Mutating a minibinder against a heme NO-binding domain-containing protein

The target is a heme NO-binding domain-containing protein from a Euryarchaeota archaeon.

Target sequence: MESVRRDSVDEGFTLNSLANRQFMQYTEWDRLEAKIGFMTVRHRFFRAMLAKLSDEEIAAIGREQGPSEAREYILLRWTTVTLDHFISFVENYARFATQFQLEHHETGEHVLILVHPLGEKWSIYLEAFMTAALDSLFGIRPRVQRTDESLALTFAGPVS

Starting minibinder: DDDDDEELGEKILAQLSEQQQKMVAIMVLVVAGLPSIPALEPTMTMSNGDELRVRAAKNEDGEVQLELRVFDADDQ

The predicted pose of the binder on its target:
Amino acid sequence: MESVRRDSVDEGFTLNSLANRQFMQYTEWDRLEAKIGFMTVRHRFFRAMLAKLSDEEIAAIGREQGPSEAREYILLRWTTVTLDHFISFVENYARFATQFQLEHHETGEHVLILVHPLGEKWSIYLEAFMTAALDSLFGIRPRVQRTDESLALTFAGPVS
Amino acid sequence: DDDDDEELGEKILAQLSEQQQKMVAIMVLVVAGLPSIPALEPTMTMSNGDELRVRAAKNEDGEVQLELRVFDADDQ
């Protein structure tokens, strides 16, 4: 069975899902057996989805989101926008929201190293996000080194 | 089973236009890239006239979950 219906999946979620499931069973057999799907987007599928977007489309999204997301998070959490708060934001971002690990070194200049297993498109997104945020918040334009699995940002402290 | 869920999701996505598949990819990127745990739940019209509601959100482990619901246009 499993039958062509997927009823068991729908019944585990909502009353709306149940009603929709009943409707879909009548109208199209193989095509509509797929009427409700749940999936965790794992690394392979994540890469496949991002491959549908051009590098410029990905970069544009990162540039649009970086400044506003960073500013709003920092203001909500710490009230003021400082470079130390931005670094703390990136640490929290690594920990809770995204799939990268962060290293931060400060021996004259700041070096942020983001490491991940999600491919070049994700590195492009992270670069666009972080560089747009640093520029918007602090007027900082870091040196960037990017690979398929990492991003390194090197910069001096903020222009006061 | 993971394979069954992924296969079902791929079947639904394959019925979307190229532009609609790009929209879903943008949703996945945005949900993955946001510092908080948001949900996005737009709707779109499939080529056969049915409505698709796409929900993307993070689970407790920080992984993006994608839910695809198809609604027959006649049932609206």
């Amino acid at each position: 069975m499993e039958s062509v219906r997927r009823d068991s999946v729908d019944e585990g979620f909502t009353l709306n899902s149940l009603a929709n499931r009943q409707f879909m069973q009548y109208t199209e057999w193989d095509r509509l057996e797929a009427k409700i799907g749940f999936m965790t987007v794992r690394h392979r599928f994540f890469r496949a989805m991002l491959a549908k977007l051009s590098d410029e489309e990905i970069a544009a999204i990162g540039r649009e989101q970086g400044p506003s997301e960073a500013r709003e998070y920092i203001l909500l959490r710490w009230t003021t926008v400082t470079l130390d708060h931005f670094i703390s934001f990136v640490e929290n971002y690594a920990r809770f929201a995204t799939q990268f690990q962060l290293e931060h070194h400060e021996t004259g200049e700041h070096v942020l190293i983001l490491v991940h297993p999600l491919g070049e498109k994700w590195s492009i997104y992270l670069e666009a996000f972080m560089t747009a945020a640093l520029d918007s918040l602090f007027g900082i334009r870091p040196r960037v080194q990017r690979t398929d699995e990492s991003l390194a940002l090197t910069f001096a402290g903020p222009v006061s | 089973d993971d394979d069954d869920d992924e296969e079902l999701g791929e079947k639904i996505l394959a019925q979307l236009s190229e532009q609609q598949q790009k929209m879903v990819a943008i949703m996945v990127l945005v949900v993955a890239g946001l510092p908080s745990i948001p949900a996005l739940e737009p709707t779109m019209t499939m080529s056969n006239g049915d409505e698709l509601r796409v929900r993307a959100a993070k689970n407790e482990d920080g992984e993006v979950q994608l839910e695809l619901r198809v609604f027959d246009a006649d049932d609206q």

All structures and binding outcomes here are computed predictions, not laboratory measurements.

What happens when the first trial puts L13F and Q21K into the starting design, our template? Predicted binding is far weaker. In the template, L13 on helix 1 touches target F45, and Q21 on helix 2 hydrogen-bonds to target K52. Extra bulk or repulsion between lysines could be responsible, but the variant has no reliable pose to inspect.

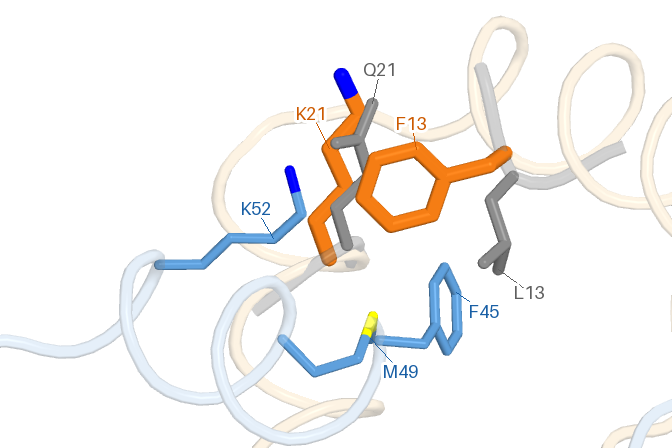
L13F and Q21K laid onto the earlier pose by target F45, M49 and K52, with old side chains gray, new ones orange and target residues blue. Only one of the repeated predictions is pictured each time, with dashes for its possible hydrogen bonds; the text counts only contacts that most of the models share.

How about D4E with A25M? The pair is expected to reduce affinity sharply, and no convincing complex forms. Binder D4, on helix 1, has no lasting contact, whereas A25 on helix 2 nestles against target M49 and L53, where methionine may lack room.

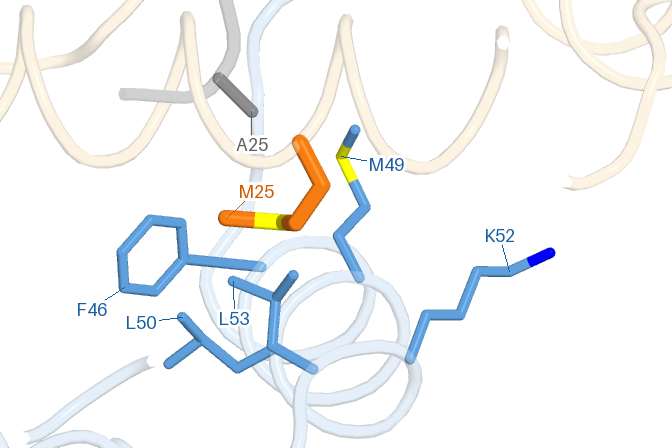
A25M beside target F46, M49, L50, K52 and L53.

What do A14M and L29G do? This variant is predicted to bind much worse, with no dependable pose. Binder A14, on helix 1, has no steady partner, but L29 on helix 2 reaches target L50, I58, I61, W122 and Y125. Glycine would presumably leave that hydrophobic pocket empty.

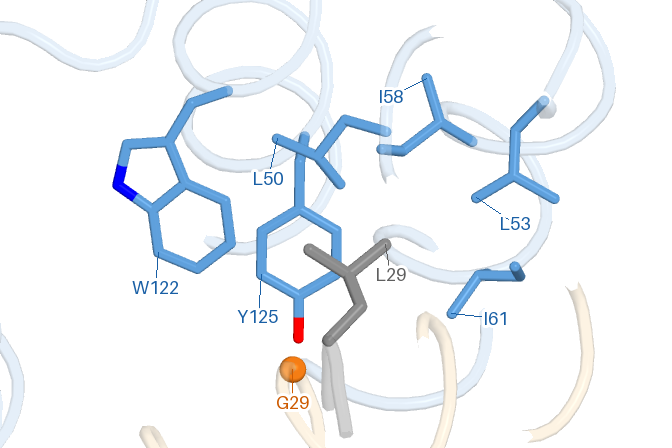
L29G among target L50, L53, I58, I61, W122 and Y125.

And if we pair Q15L with G33N? Predicted binding is greatly reduced. Binder position 15, on helix 1, makes no regular contact either way. The backbone of G33, ending helix 2, hydrogen-bonds to target Y93. Asparagine loses that bond and presses against target Y93, W122 and Y125 as the binder shifts, suggesting little space for a side chain.

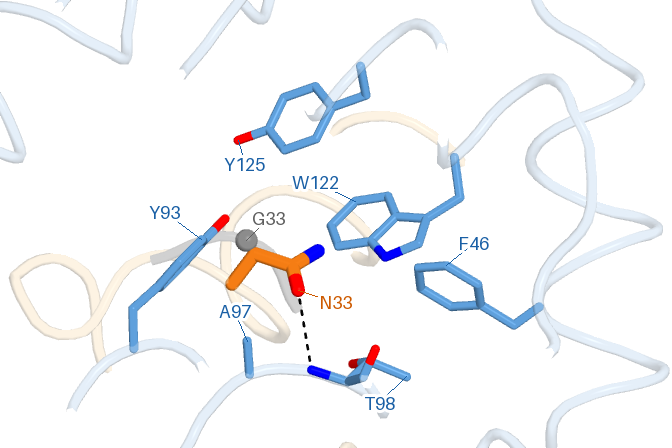
G33N near target F46, Y93, A97, T98, W122 and Y125.

How does strand 3 take L66F and E67W? Predicted binding is weaker. Binder F66 keeps the backbone bond to target M39 and the contact with V41, while W67 touches target G37 as well as F38. Yet the pose moves, and binder E63 loses its salt bridge to target R42. The larger rings may disturb how the strand lies.

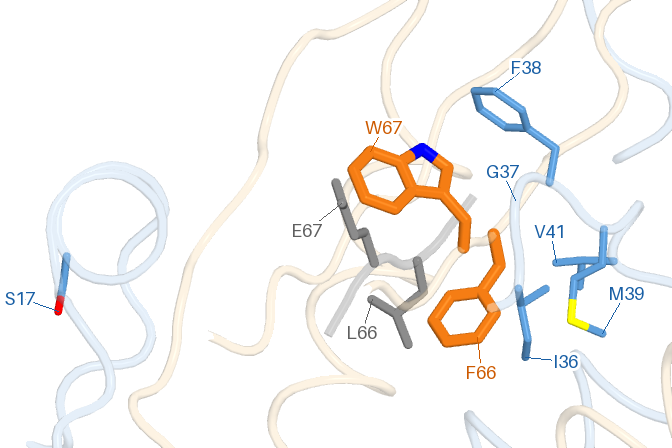
L66F and E67W with target S17, I36, G37, F38, M39 and V41.

What follows from E6D with A25L? The design is predicted to bind far worse. On helix 1, D6 keeps target M39 and adds a hydrogen bond to the T40 backbone. Binder L25 gains target L50, but the pose shifts and binder L29 loses that same residue. Leucine at 25 may crowd its neighbor aside.

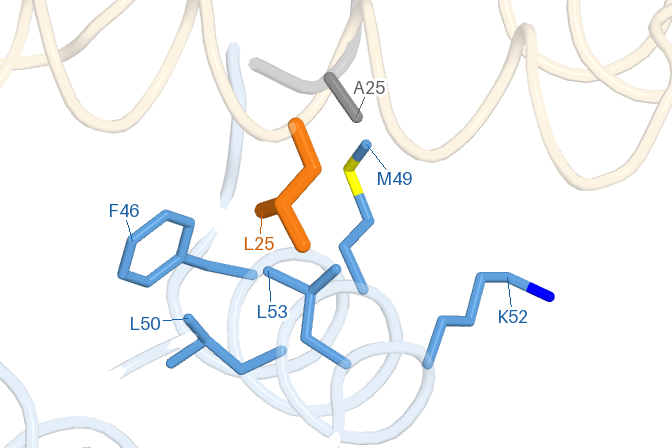
A25L beside target F46, M49, L50, K52 and L53.

Where do L8E and D72P take us? Predicted binding is stronger, and both mutations enter the template. On helix 1, position 8 trades target G37 for K35, whose positive charge may suit glutamate. In a loop, P72 grazes target L32 and A34, where aspartate had no regular partner. Binder D5 also gains a backbone bond with target F38. Neither mutation can be credited alone.

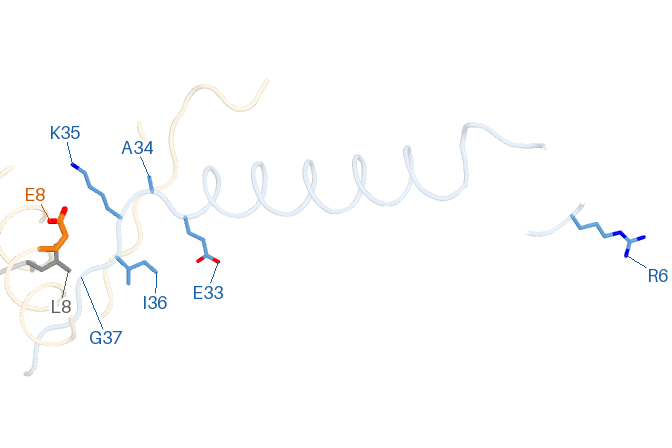
L8E near target R6, E33, A34, K35, I36 and G37.

What does this template make of L29N and F71Y? Predicted affinity falls steeply, and the binder cannot be placed reliably. Its F71, on strand 3, had no firm contact, so the likelier cause is putting a polar amide where L29 met target L50, I61, W122 and Y125.

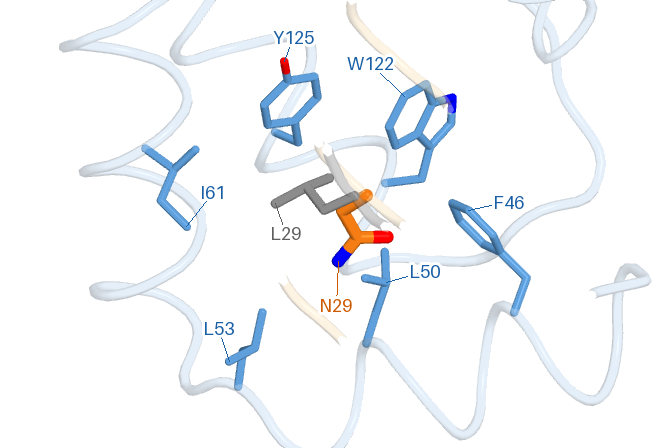
L29N laid onto the earlier pose among target F46, L50, L53, I61, W122 and Y125.

What comes of D5Y with L66I? Predicted binding is essentially unchanged, and the template stays. Binder position 5, on helix 1, keeps its backbone bond to target F38, and position 66 keeps its own to target M39. Such bonds do not use the side chain, which may explain the tolerance.

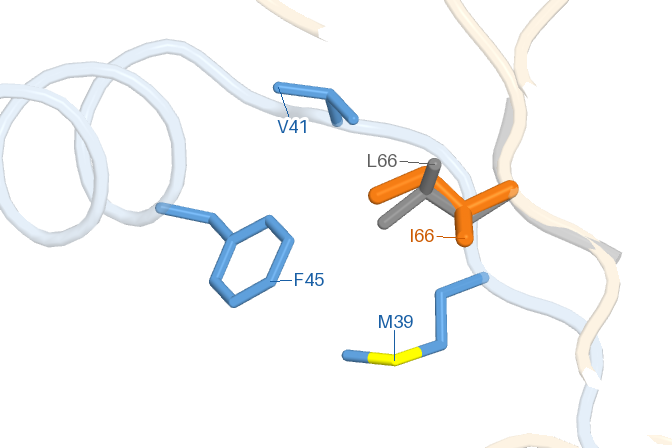
L66I beside target M39, V41 and F45.

What of V28F with E67Y? These mutations are expected to reduce affinity greatly. On helix 2, V28 meets target V41 and F46, and phenylalanine adds F45 and M49. Binder position 67 stays on target F38. However, the binder moves, its D5 leaving target F38 and its E8 leaving target K35. Added bulk seems to cost the fit elsewhere.

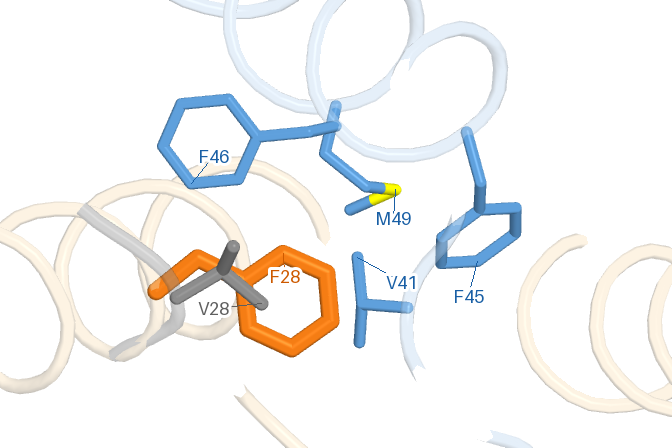
V28F against target V41, F45, F46 and M49.

How do K22E and L66I fare together? Predicted binding is much weaker. K22, on helix 2, lay against target L53 and formed a salt bridge with E57. The binder now docks differently, with E22 by target V115, T147, E149 and S150, and I66 out of steady contact. Since L66I was tolerated earlier, the charge reversal is the likelier cause.

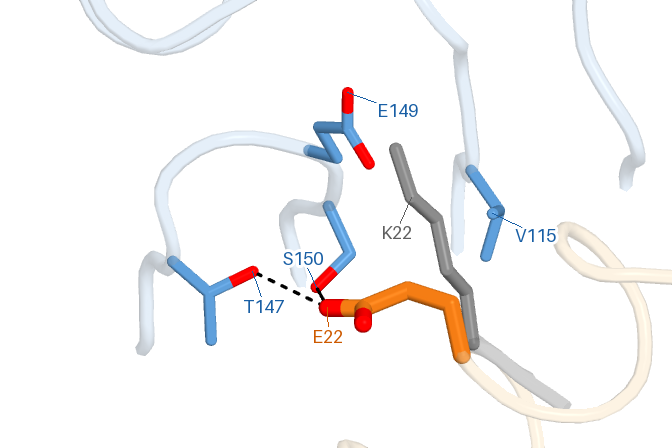
K22E with the old binder laid onto the new pose, near target V115, T147, E149 and S150.

What happens when L29G and G33N share a trial? Predicted binding is greatly reduced, and no trustworthy pose emerges. In the template, L29 fills the target's hydrophobic pocket and G33 hydrogen-bonds to target Y93. The pair probably removes bulk where it is needed and adds it where there is little room.

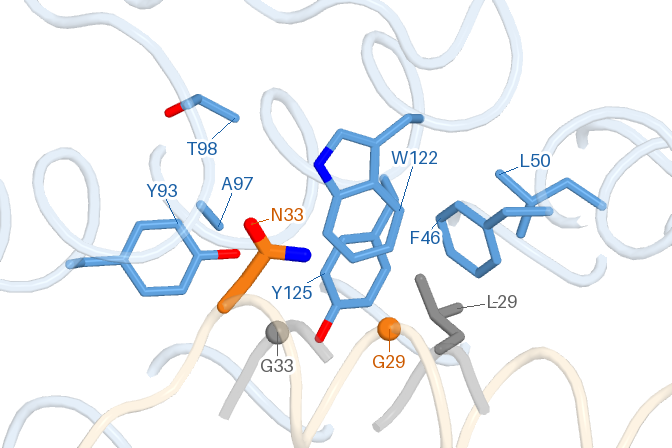
L29G and G33N among target F46, L50, Y93, A97, T98, W122 and Y125.

What if the trial is K22V with V70E? The variant is predicted to bind far worse. Binder V22 only brushes target K52 and L53, with no salt bridge to E57. On strand 3, E70 keeps the backbone bond to target K35 and now rests against it too. The lost charge pair may matter most, though it is not tested alone.

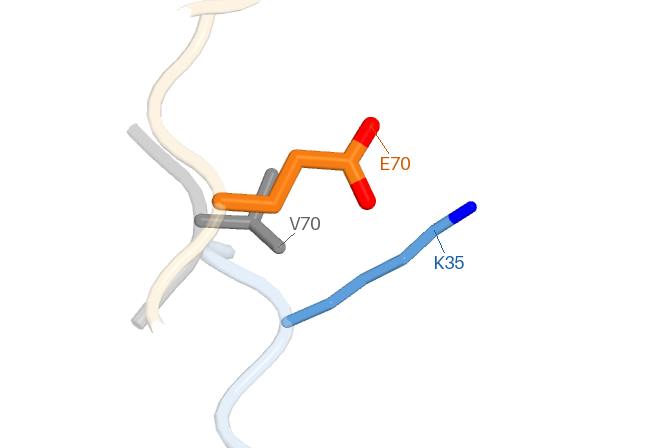
V70E beside target K35.

How does the template respond to G9E and Q65L? Predicted binding is far weaker. On helix 1, G9 skims target G37 and M39, whereas glutamate presses on M39 and F45. On strand 3, L65 touches target T40 but cannot make glutamine's hydrogen bond to it. The binder shifts, and its D5 and E6 part from target F38 and M39. Crowding under helix 1, the missing bond or both could be responsible.

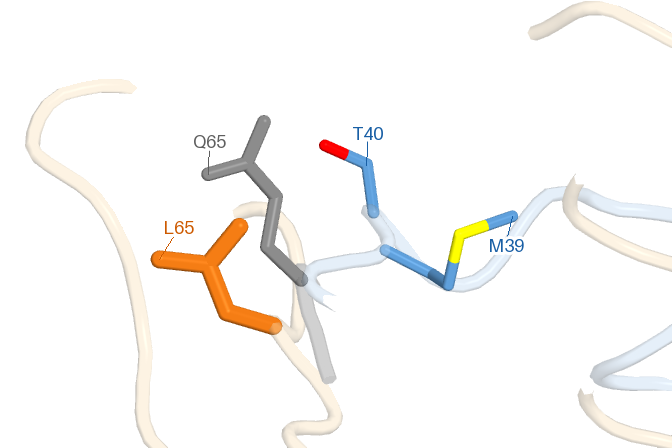
Q65L near target M39 and T40.

And V24I with L34A? The pair is expected to enhance affinity, and both mutations join the template. On helix 2, isoleucine meets target M49 just as valine did. In the following loop, A34 keeps target E69 but gives up leucine's contact with target Q65. A snugger helix or a less crowded loop is plausible, but the contacts do not explain the gain.

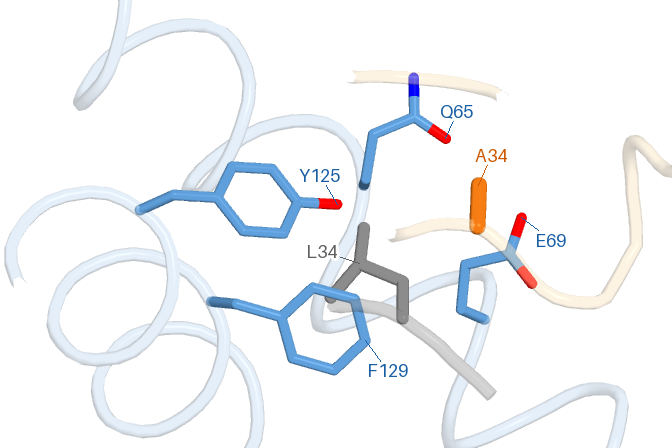
L34A near target Q65, E69, Y125 and F129.

What do we get from A25Y and S36K? This design is predicted to bind worse. Binder Y25 keeps target M49 but trades L53 for K52, and binder Q21 loses its hydrogen bond to that lysine. In the loop, position 36 exchanges its hydrogen bonds to target E69 for a salt bridge with E72. Once again, a larger residue at 25 appears to displace a neighbor, though the loop change may contribute.

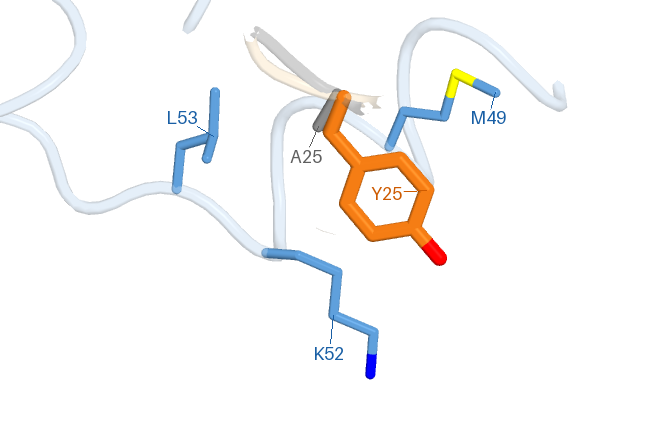
A25Y beside target M49, K52 and L53.

How does helix 1 take E8K and G9N? Predicted binding is reduced. Binder E8 lightly touches target K35 and I36 in the template, while K8 finds no lasting partner. N9 sits more firmly on target G37 and M39 than glycine did, but binder L13 loses target M39 and binder V70 loses its backbone bond with target K35. Like charges or added bulk may push this end away.

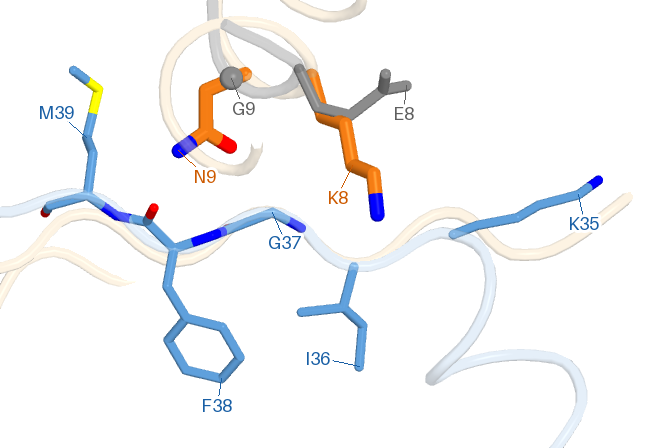
G9N and E8K near target K35, I36, G37, F38 and M39.

Where do Q15N and E63G leave us? Predicted binding is about the same, so the template stays. Binder position 15 again has no regular partner. On strand 3, glycine gives up E63's contact with target T40 and its salt bridge to R42, which suggests that this charge pair contributes little.

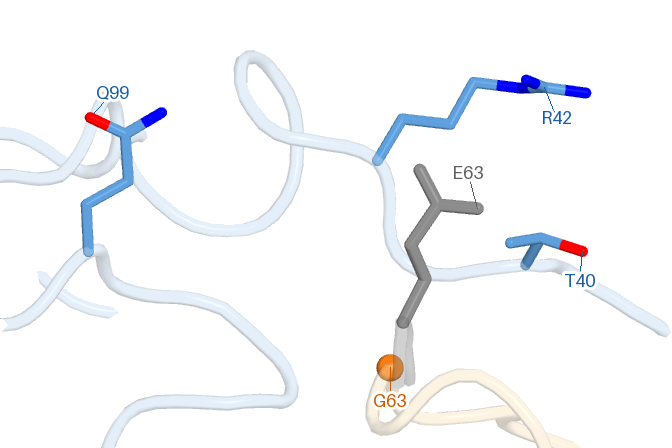
E63G near target T40, R42 and Q99.

The best design overall carries L8E, V24I, L34A and D72P. It is predicted to bind far better than the start, and its interface is modelled with confidence.

Final minibinder: DDDDDEEEGEKILAQLSEQQQKMIAIMVLVVAGAPSIPALEPTMTMSNGDELRVRAAKNEDGEVQLELRVFPADDQ

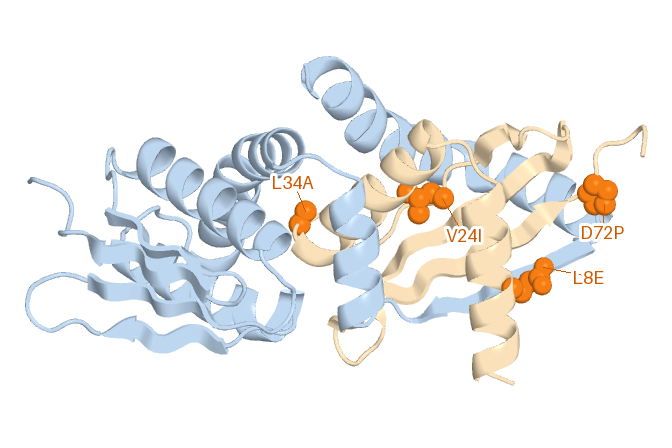
The whole final complex, with the target pale blue, the binder pale orange and the side chains that differ from the start as orange spheres.

So what does this target want from a binder? The predictions favor a helix that fits its hydrophobic surface closely, with leucine at binder position 29 in the pocket lined by target L50, I58, I61, W122 and Y125. Around it they favor compact residues, namely alanine at 25, valine at 28 and glycine at 33. At the edge, binder K22 offers a positive charge to target E57, and binder Q21 and S36 hydrogen-bond to target K52 and E69.

They also favor a strand whose backbone at binder positions 64, 66, 68 and 70 pairs with target V41, M39, G37 and K35, with leucine or isoleucine at 66 and a hydrogen-bonding side chain at 65. Binder E8 with P72, and I24 with A34, improve predicted binding as pairs.

Because every mutation comes with a partner, preferences at single positions remain inferences. Within that limit, the predictions argue against glycine or a polar residue at binder position 29, losing the positive charge at 22, and adding bulk at 9, 25, 28 or 33, where new contacts tend to come at the cost of existing ones.